Nanobody substitutions against a ferredoxin-type domain

The target is a 4Fe-4S ferredoxin-type domain-containing protein from the Terrabacteria group.

Target sequence: MPKRFKVVINQEHCKSCGVCITFCPRQVLGVSEMRNSAGFQPVEAQKPDECTGCTQCAIMCPDACIEVYRVTVTEHPVAAEESVKR

Starting nanobody, numbered sequentially along the chain: QVQLQESGGGLVQAGGSLRLSCTTSGLTSEPFAESWFRQAPGEEREFVGAINVKDGITDYADSVKGRFTISRDNAKNTFYLQMNSLKTEDTAVYYCAALARDEDDDSPYKTYWGQGTQVTVSS

In silico complex, binder last:
């Protein structure tokens, strides 16, 4: 089975500090064009297929707004998701 | 066997300075990032700062910006955390970490952790 990872950002709580972008070795993350209710441009996954699950973004986030999940993809269109602990 | 070992922790008065060292061994590839975290009793581990090994770009938690500096010495497989203007709130166990590939360029990145060193800032 191929191992895939999914990075999920709580965009409402993101203050766009940029640490996760700087220290992602696969350049998965970037600043989005939207604005959250506090006026920040939150981070988003721009190259989600590049994620290898290292969790640096999650452990470095000062607002604890990033989680990394392991996703199992099968021949059928239903994917199983599993949380990767930080 | 990859090992990270912190040194330089101890007791220091508020306003003082301390330099932590992290010596790495057993890495088969150059790290992508070298970083420091800290954990006070009853608190979650918190990011302190990191350096991108290739380009030397650093970034820090807001609580330590302007007071703490990360540097590295390639010849000694060692990186440092210089802590100035210490506050009692800086009291914690400090951990070094390295993000690196295990065996080759096709390996996924892994985080390797040190054992931790106690820093205590007295008033």
């Amino acid at each position: 089975m191929p191992k895939r990872f999914k990075v999920v950002i709580n965009q409402e709580h993101c203050k766009s500090c940029g640490v996760c972008i700087t220290f992602c070795p696969r350049q998965v993350l970037g600043v989005s064009e939207m604005r959250n209710s506090a006026g920040f441009q939150p981070v988003e996954a721009q190259k989600p297929d590049e994620c290898t699950g290292c969790t640096q973004c999650a452990i470095m986030c000062p607002d604890a707004c990033i989680e990394v999940y392991r996703v199992t993809v099968t021949e059928h269109p239903v994917a199983a998701e599993e949380s990767v602990k930080r | 066997q990859v090992q990270l070992q912190e040194s330089g922790g101890g007791l220091v008065q508020a306003g003082g300075s301390l330099r932590l060292s992290c010596t790495t061994s057993g890495l088969t590839s150059e790290p992508f990032a070298e970083s420091w975290f800290r954990q006070a009793p009853g608190e979650e581990r918190e990011f302190v700062g990191a350096i991108n090994v290739k380009d030397g770009i650093t970034d820090y938690a807001d609580s330590v910006k302007g007071r703490f500096t990360i540097s590295r010495d390639n010849a000694k497989n060692t990186f440092y955390l210089q802590m100035n203007s210490l506050k009692t709130e800086d009291t914690a166990v400090y951990y070094c970490a390295a993000l690196a590939r295990d065996e080759d360029d096709d390996s996924p990145y892994k985080t390797y952790w040190g054992q931790g060193t106690q820093v205590t800032v007295s008033s």

All structures and binding outcomes here come from computer prediction, not from measurement.

Can the A33F variant out-bind the starting design in the prediction? Result: No, it falls far short. The binder's Ala33, in CDR1, only grazes the target's helical Phe23. With phenylalanine there, no reliable binding pose emerges, perhaps because the ring needs more room than this spot offers. The starting design remains the running best.

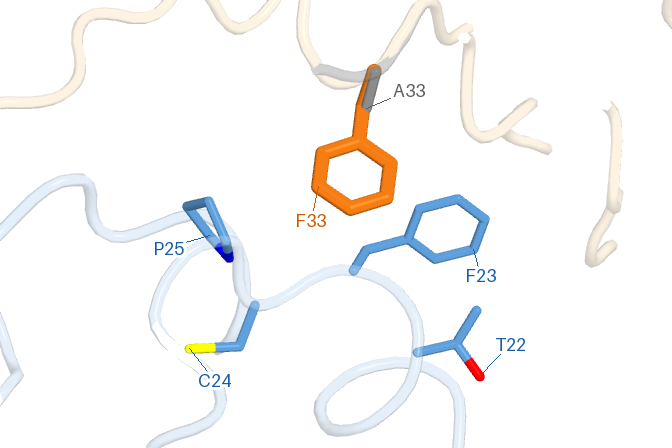
A33F overlaid on the earlier pose near target Thr22, Phe23, Cys24 and Pro25, with the old side chain gray, the new one orange and target residues blue. Only one of the repeated predictions is pictured each time, with dashes for its possible hydrogen bonds; the text follows the consensus of the predictions, so the two can differ.

Rate T111D as positive, negative or null for predicted affinity. Result: Strongly negative. The binder's Thr111, in CDR3, hydrogen-bonds to the target's helical Gln56. Aspartate can accept hydrogen bonds, but it lacks threonine's donor hydroxyl and adds a charge that may be costly to bury. The complex cannot be placed with confidence.

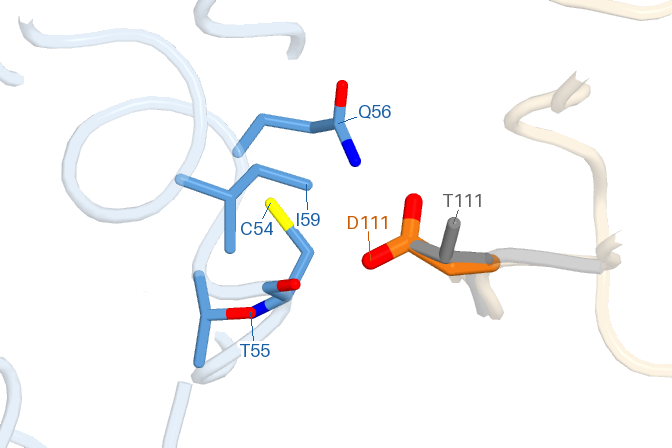
T111D overlaid on the earlier pose, with target Cys54, Thr55, Gln56 and Ile59.

Is the D59I variant predicted to strengthen or weaken binding? Result: Predicted to weaken it greatly. The binder's Asp59, in CDR2, rests against the target's Val19 and Phe23. Isoleucine would seem to suit these nonpolar neighbors, yet the pose becomes uncertain. The contacts do not explain why.

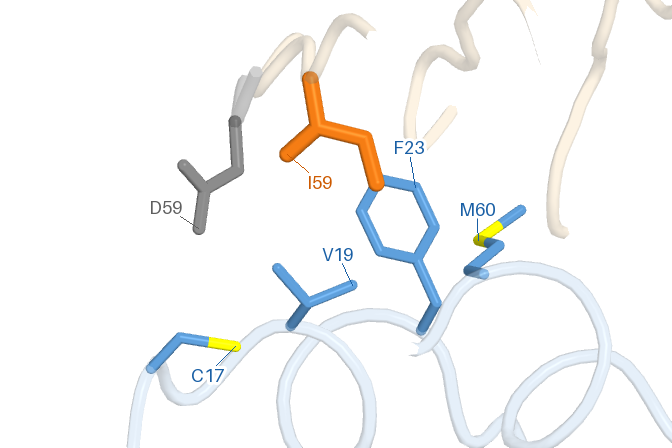
D59I, with target Cys17, Val19, Phe23 and Met60.

Can the P108H variant out-bind the running best in the prediction? Result: No, it trails by a wide margin. The binder's Pro108, in CDR3, just brushes Thr52 in a target loop. Histidine gives no dependable pose, possibly because it removes proline's backbone restraint without making useful contacts in return.

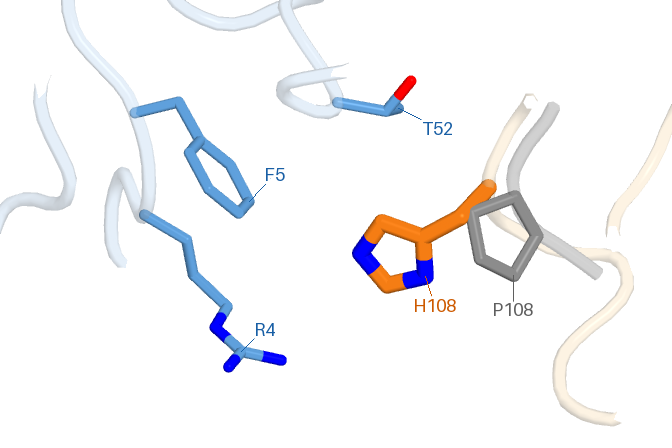
P108H, with target Arg4, Phe5 and Thr52.

How does L99W rate for predicted affinity: positive, negative or null? Result: Heavily negative. The binder's Leu99, in CDR3, nestles against the target's Pro25, Cys54 and Gln56. Tryptophan's broad, rigid rings probably do not fit that space, and no convincing complex forms.

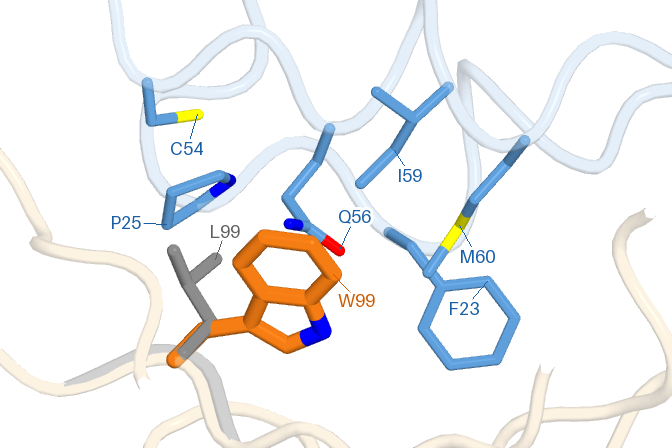
L99W overlaid on the earlier pose, with target Phe23, Pro25, Cys54, Gln56, Ile59 and Met60.

Is T111I expected to strengthen or weaken binding? Result: Expected to weaken it sharply. Isoleucine keeps the branched shape of the binder's Thr111 but has no hydroxyl to offer the target's Gln56. The pose is no longer reliable, which suggests that shape alone is not enough.

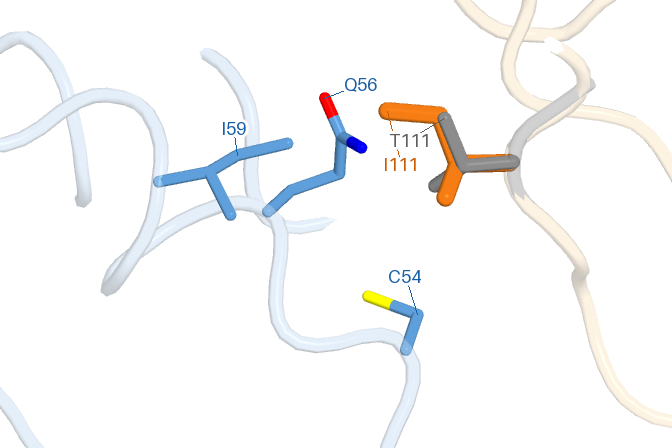
T111I overlaid on the earlier pose, with target Cys54, Gln56 and Ile59.

Can T111F beat the running best on predicted binding? Result: No, it falls far behind. Phenylalanine replaces the binder's hydrogen-bonding threonine with a bulky ring, and no settled pose results. With aspartate and isoleucine also failing, the likely preference beside the target's Gln56 is a small, neutral, polar side chain.

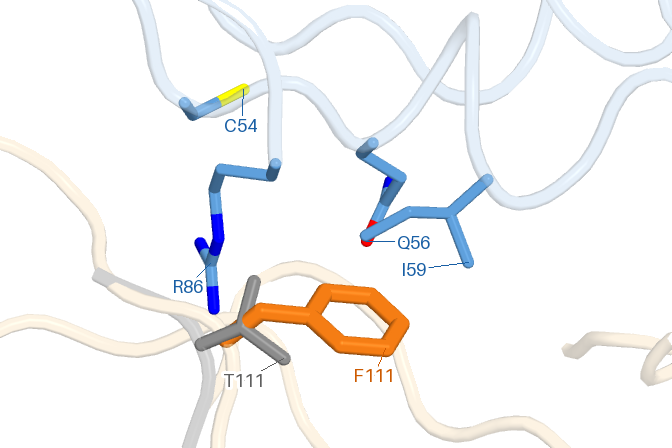
T111F, with target Cys54, Gln56, Ile59 and Arg86.

Rate Y109R as positive, negative or null for predicted affinity. Result: Very negative. The binder's Tyr109, in CDR3, lies against the target's Pro25, and aromatic rings pair well with proline. Arginine gives up that ring and may bring positive charge near the target's Arg26. Its complex is too uncertain to show contacts.

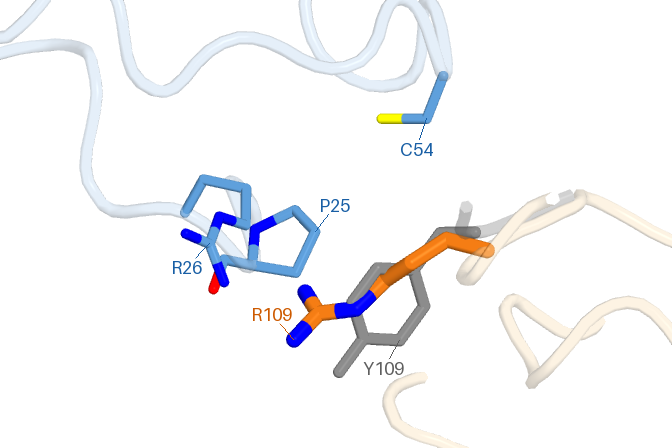
Y109R overlaid on the earlier pose, with target Pro25, Arg26 and Cys54.

Is the L99P variant predicted to strengthen or weaken binding? Result: Predicted to weaken it severely, with no trustworthy pose. Proline probably cannot reach the target's Pro25, Cys54 and Gln56 as the binder's leucine does, and it may distort the start of CDR3.

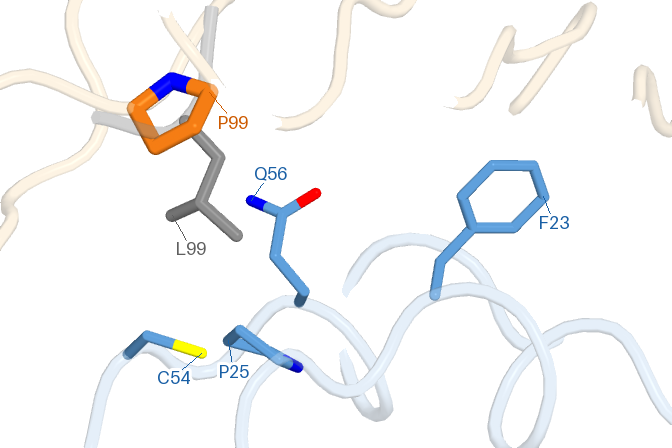
L99P overlaid on the earlier pose, with target Phe23, Pro25, Cys54 and Gln56.

Can the Y109L variant out-bind the running best in the prediction? Result: No, it falls well short, and the pose is unresolved. Leucine is uncharged, so repulsion cannot explain both failures at the binder's position 109. The shared loss is the aromatic face that covers the target's Pro25.

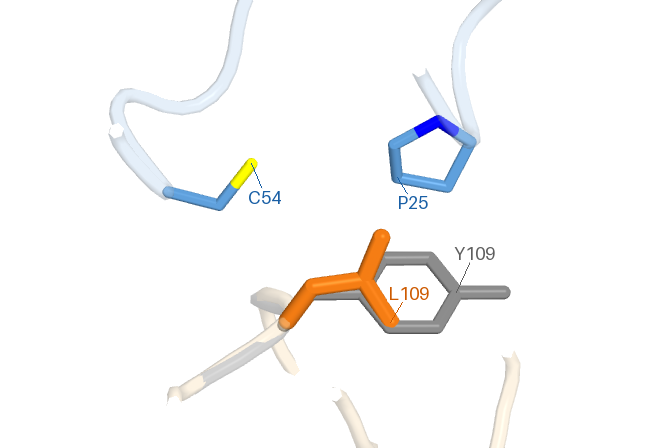
Y109L overlaid on the earlier pose, with target Pro25 and Cys54.

How does P108Y rate for predicted affinity: positive, negative or null? Result: Positive. Where the binder's proline only brushes the target's Thr52, tyrosine packs against Thr52, Lys3 and the strand residue Phe5, and hydrogen-bonds to the Lys3 backbone. Its greater reach and hydroxyl tip plausibly supply what histidine cannot. P108Y is carried forward as the running best.

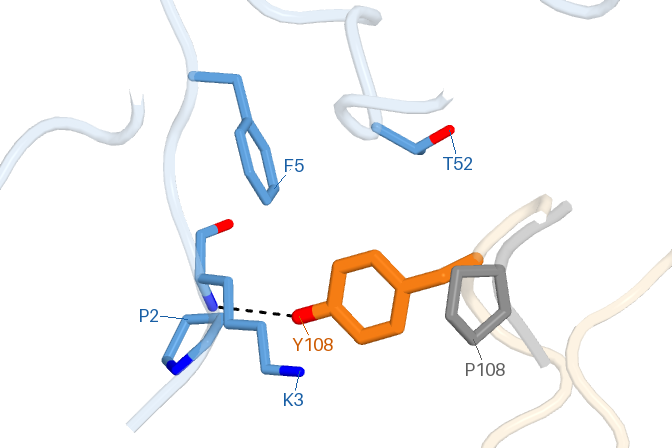
P108Y, with target Pro2, Lys3, Phe5 and Thr52.

With Tyr108 in the binder, is A33F predicted to strengthen or weaken binding? Result: Predicted to weaken it greatly. The light touch of the binder's Ala33 on the target's Phe23 again gives way to an uncertain pose. The added CDR3 contacts evidently do not offset a bulky ring in CDR1.

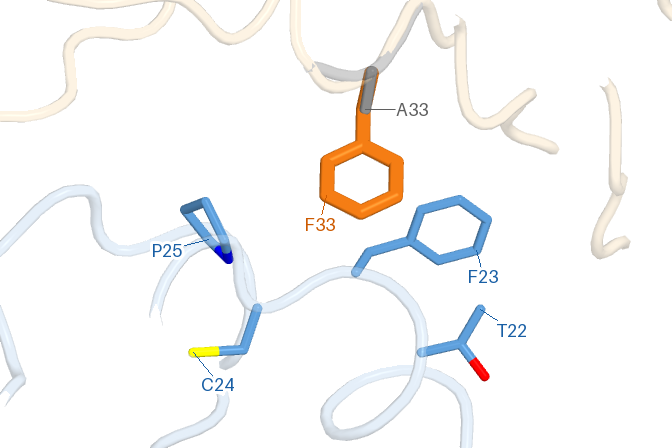
A33F overlaid on the earlier pose, with target Thr22, Phe23, Cys24 and Pro25.

Can the E103Y variant out-bind the running best in the prediction? Result: No, it falls short. Neither glutamate nor tyrosine at this CDR3 position of the binder keeps a steady hold on the target, so contacts do not explain the drop. An indirect effect on loop shape or overall charge is possible.

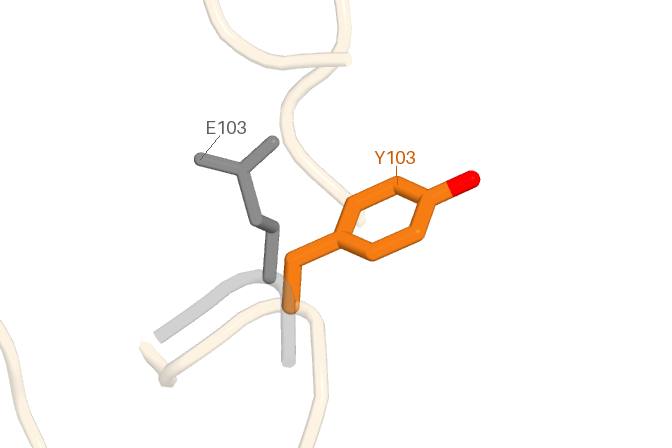
E103Y, with no target residue close enough to draw.

Rate L99P, now alongside P108Y, as positive, negative or null for predicted affinity. Result: Strongly negative. The binder's Leu99 still meets the target's Pro25, Cys54 and Gln56 in the running best, and proline again leaves no credible pose. That packing appears to matter even with Tyr108 present.

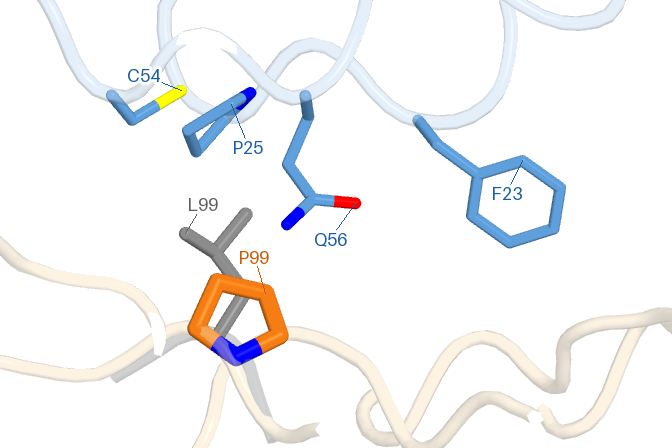
L99P overlaid on the earlier pose, with target Phe23, Pro25, Cys54 and Gln56.

Is Y109I expected to strengthen or weaken binding? Result: Expected to weaken it sharply. In the running best, the binder's Tyr109 lies against the target's Arg26 as well as Pro25. Isoleucine yields no firm pose and, like arginine and leucine, lacks the aromatic ring that seems to suit both neighbors.

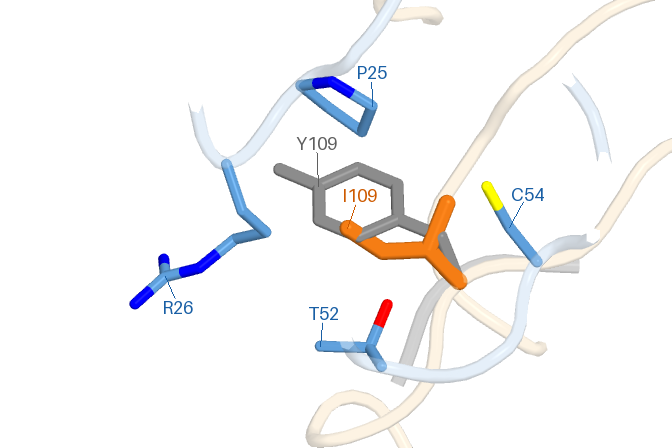
Y109I, with target Pro25, Arg26, Thr52 and Cys54.

Can L99I beat the running best on predicted binding? Result: No, it falls far short. Isoleucine meets the same target residues as leucine: Pro25, Cys54 and Gln56. The binder even gains a backbone hydrogen bond from Tyr109 to the target's Thr52, and its Thr111 packs against Gln56. These contacts do not explain the loss, though branching closer to the backbone may spoil the fit.

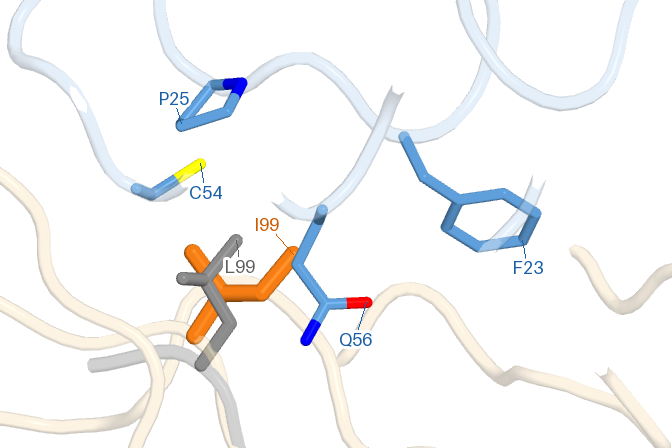
L99I, with target Phe23, Pro25, Cys54 and Gln56.

Rate N52R as positive, negative or null for predicted affinity. Result: Positive. The binder's Asn52, in CDR2, hardly reaches the target's Phe23. Arginine lies against that ring and hydrogen-bonds to the backbone of the target's Thr22, while the binder's Ala33 now packs on Phe23 too. A long side chain with a hydrogen-bond donor at its tip seems well matched to this helix. N52R joins P108Y in the running best.

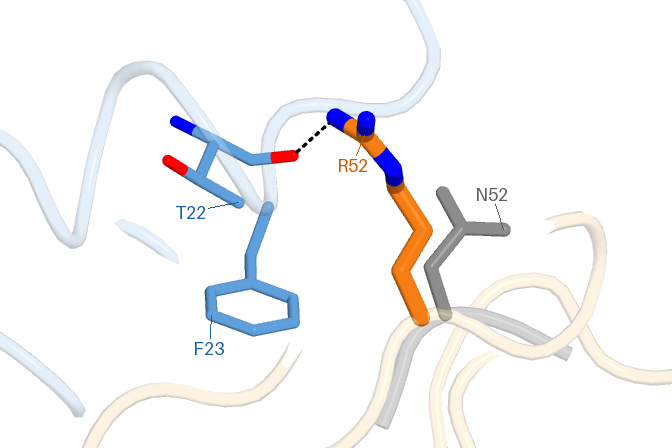
N52R, with target Thr22 and Phe23.

Is the Y108W variant predicted to strengthen or weaken binding? Result: Predicted to weaken it greatly. In the running best, the binder's Tyr108 packs against the target's Lys3, Phe5 and Thr52, though its hydrogen bond is no longer evident. Tryptophan keeps all these partners, and the binder's Thr111 gains a hydrogen bond to the target's Cys54 backbone. The contacts leave the drop unexplained, but with histidine also failing, the site seems to prefer tyrosine's particular size and shape.

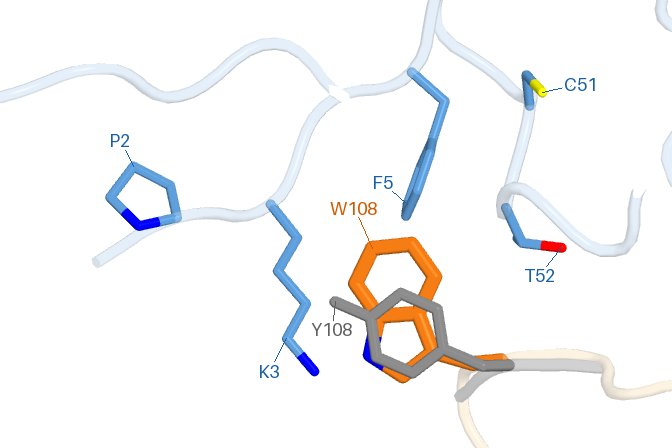
Y108W, with target Pro2, Lys3, Phe5, Cys51 and Thr52.

With Arg52 and Tyr108 in the binder, can A33F out-bind the running best in the prediction? Result: No, it trails badly. The binder's Ala33 now sits snugly against the target's Phe23, and phenylalanine once more prevents a reliable pose. The same outcome in each background points to a lack of room.

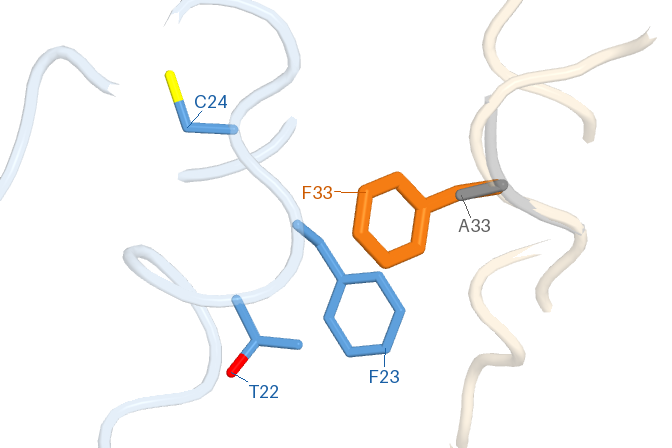
A33F overlaid on the earlier pose, with target Thr22, Phe23 and Cys24.

The overall best design carries N52R/P108Y. It is predicted to bind far better than the starting nanobody, and its interface is modelled with confidence.

Final sequence: QVQLQESGGGLVQAGGSLRLSCTTSGLTSEPFAESWFRQAPGEEREFVGAIRVKDGITDYADSVKGRFTISRDNAKNTFYLQMNSLKTEDTAVYYCAALARDEDDDSYYKTYWGQGTQVTVSS

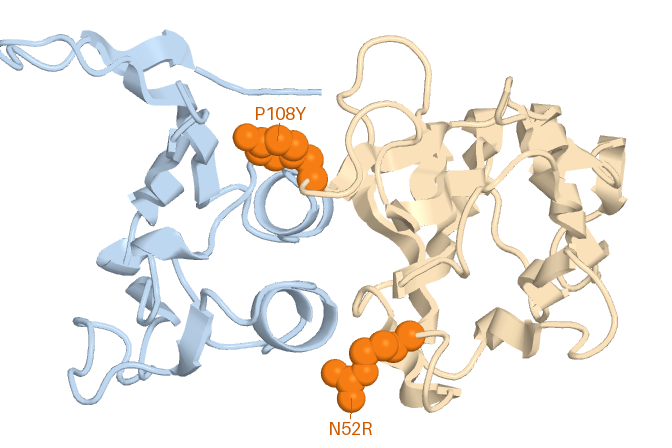
The final complex, with the target pale blue, the binder pale orange and the substituted side chains as orange spheres.

The predictions favor a binder that covers the target's Phe23 and Pro25 with closely fitted side chains. Around Phe23, they favor a small residue at binder position 33 and a long hydrogen-bond donor, arginine, at 52, which also reaches the Thr22 backbone. Around Pro25, they favor leucine at 99 and tyrosine at 109. Threonine at 111 supplies a hydrogen bond to the target's Gln56, and tyrosine at 108 extends the interface to the target's Lys3, Phe5 and Thr52.

Other contacts are modelled but untested by substitution. The binder's Phe32 and Ala50 also touch the target's Phe23, and its framework residues Phe37, Phe47 and Trp113 together cover the target's Val19, Ile59 and Met60. The binder's Arg101 remains near the like-charged Arg26 of the target.

The predictions disfavor phenylalanine at binder position 33, reshaping Leu99, removing the ring at 109, charged or nonpolar replacements at 111, and histidine or tryptophan at 108. They also favor keeping the binder's Asp59 over isoleucine and Glu103 over tyrosine, for reasons the contacts do not reveal. Against this target, a similar side chain or an extra contact is no guarantee of better predicted binding.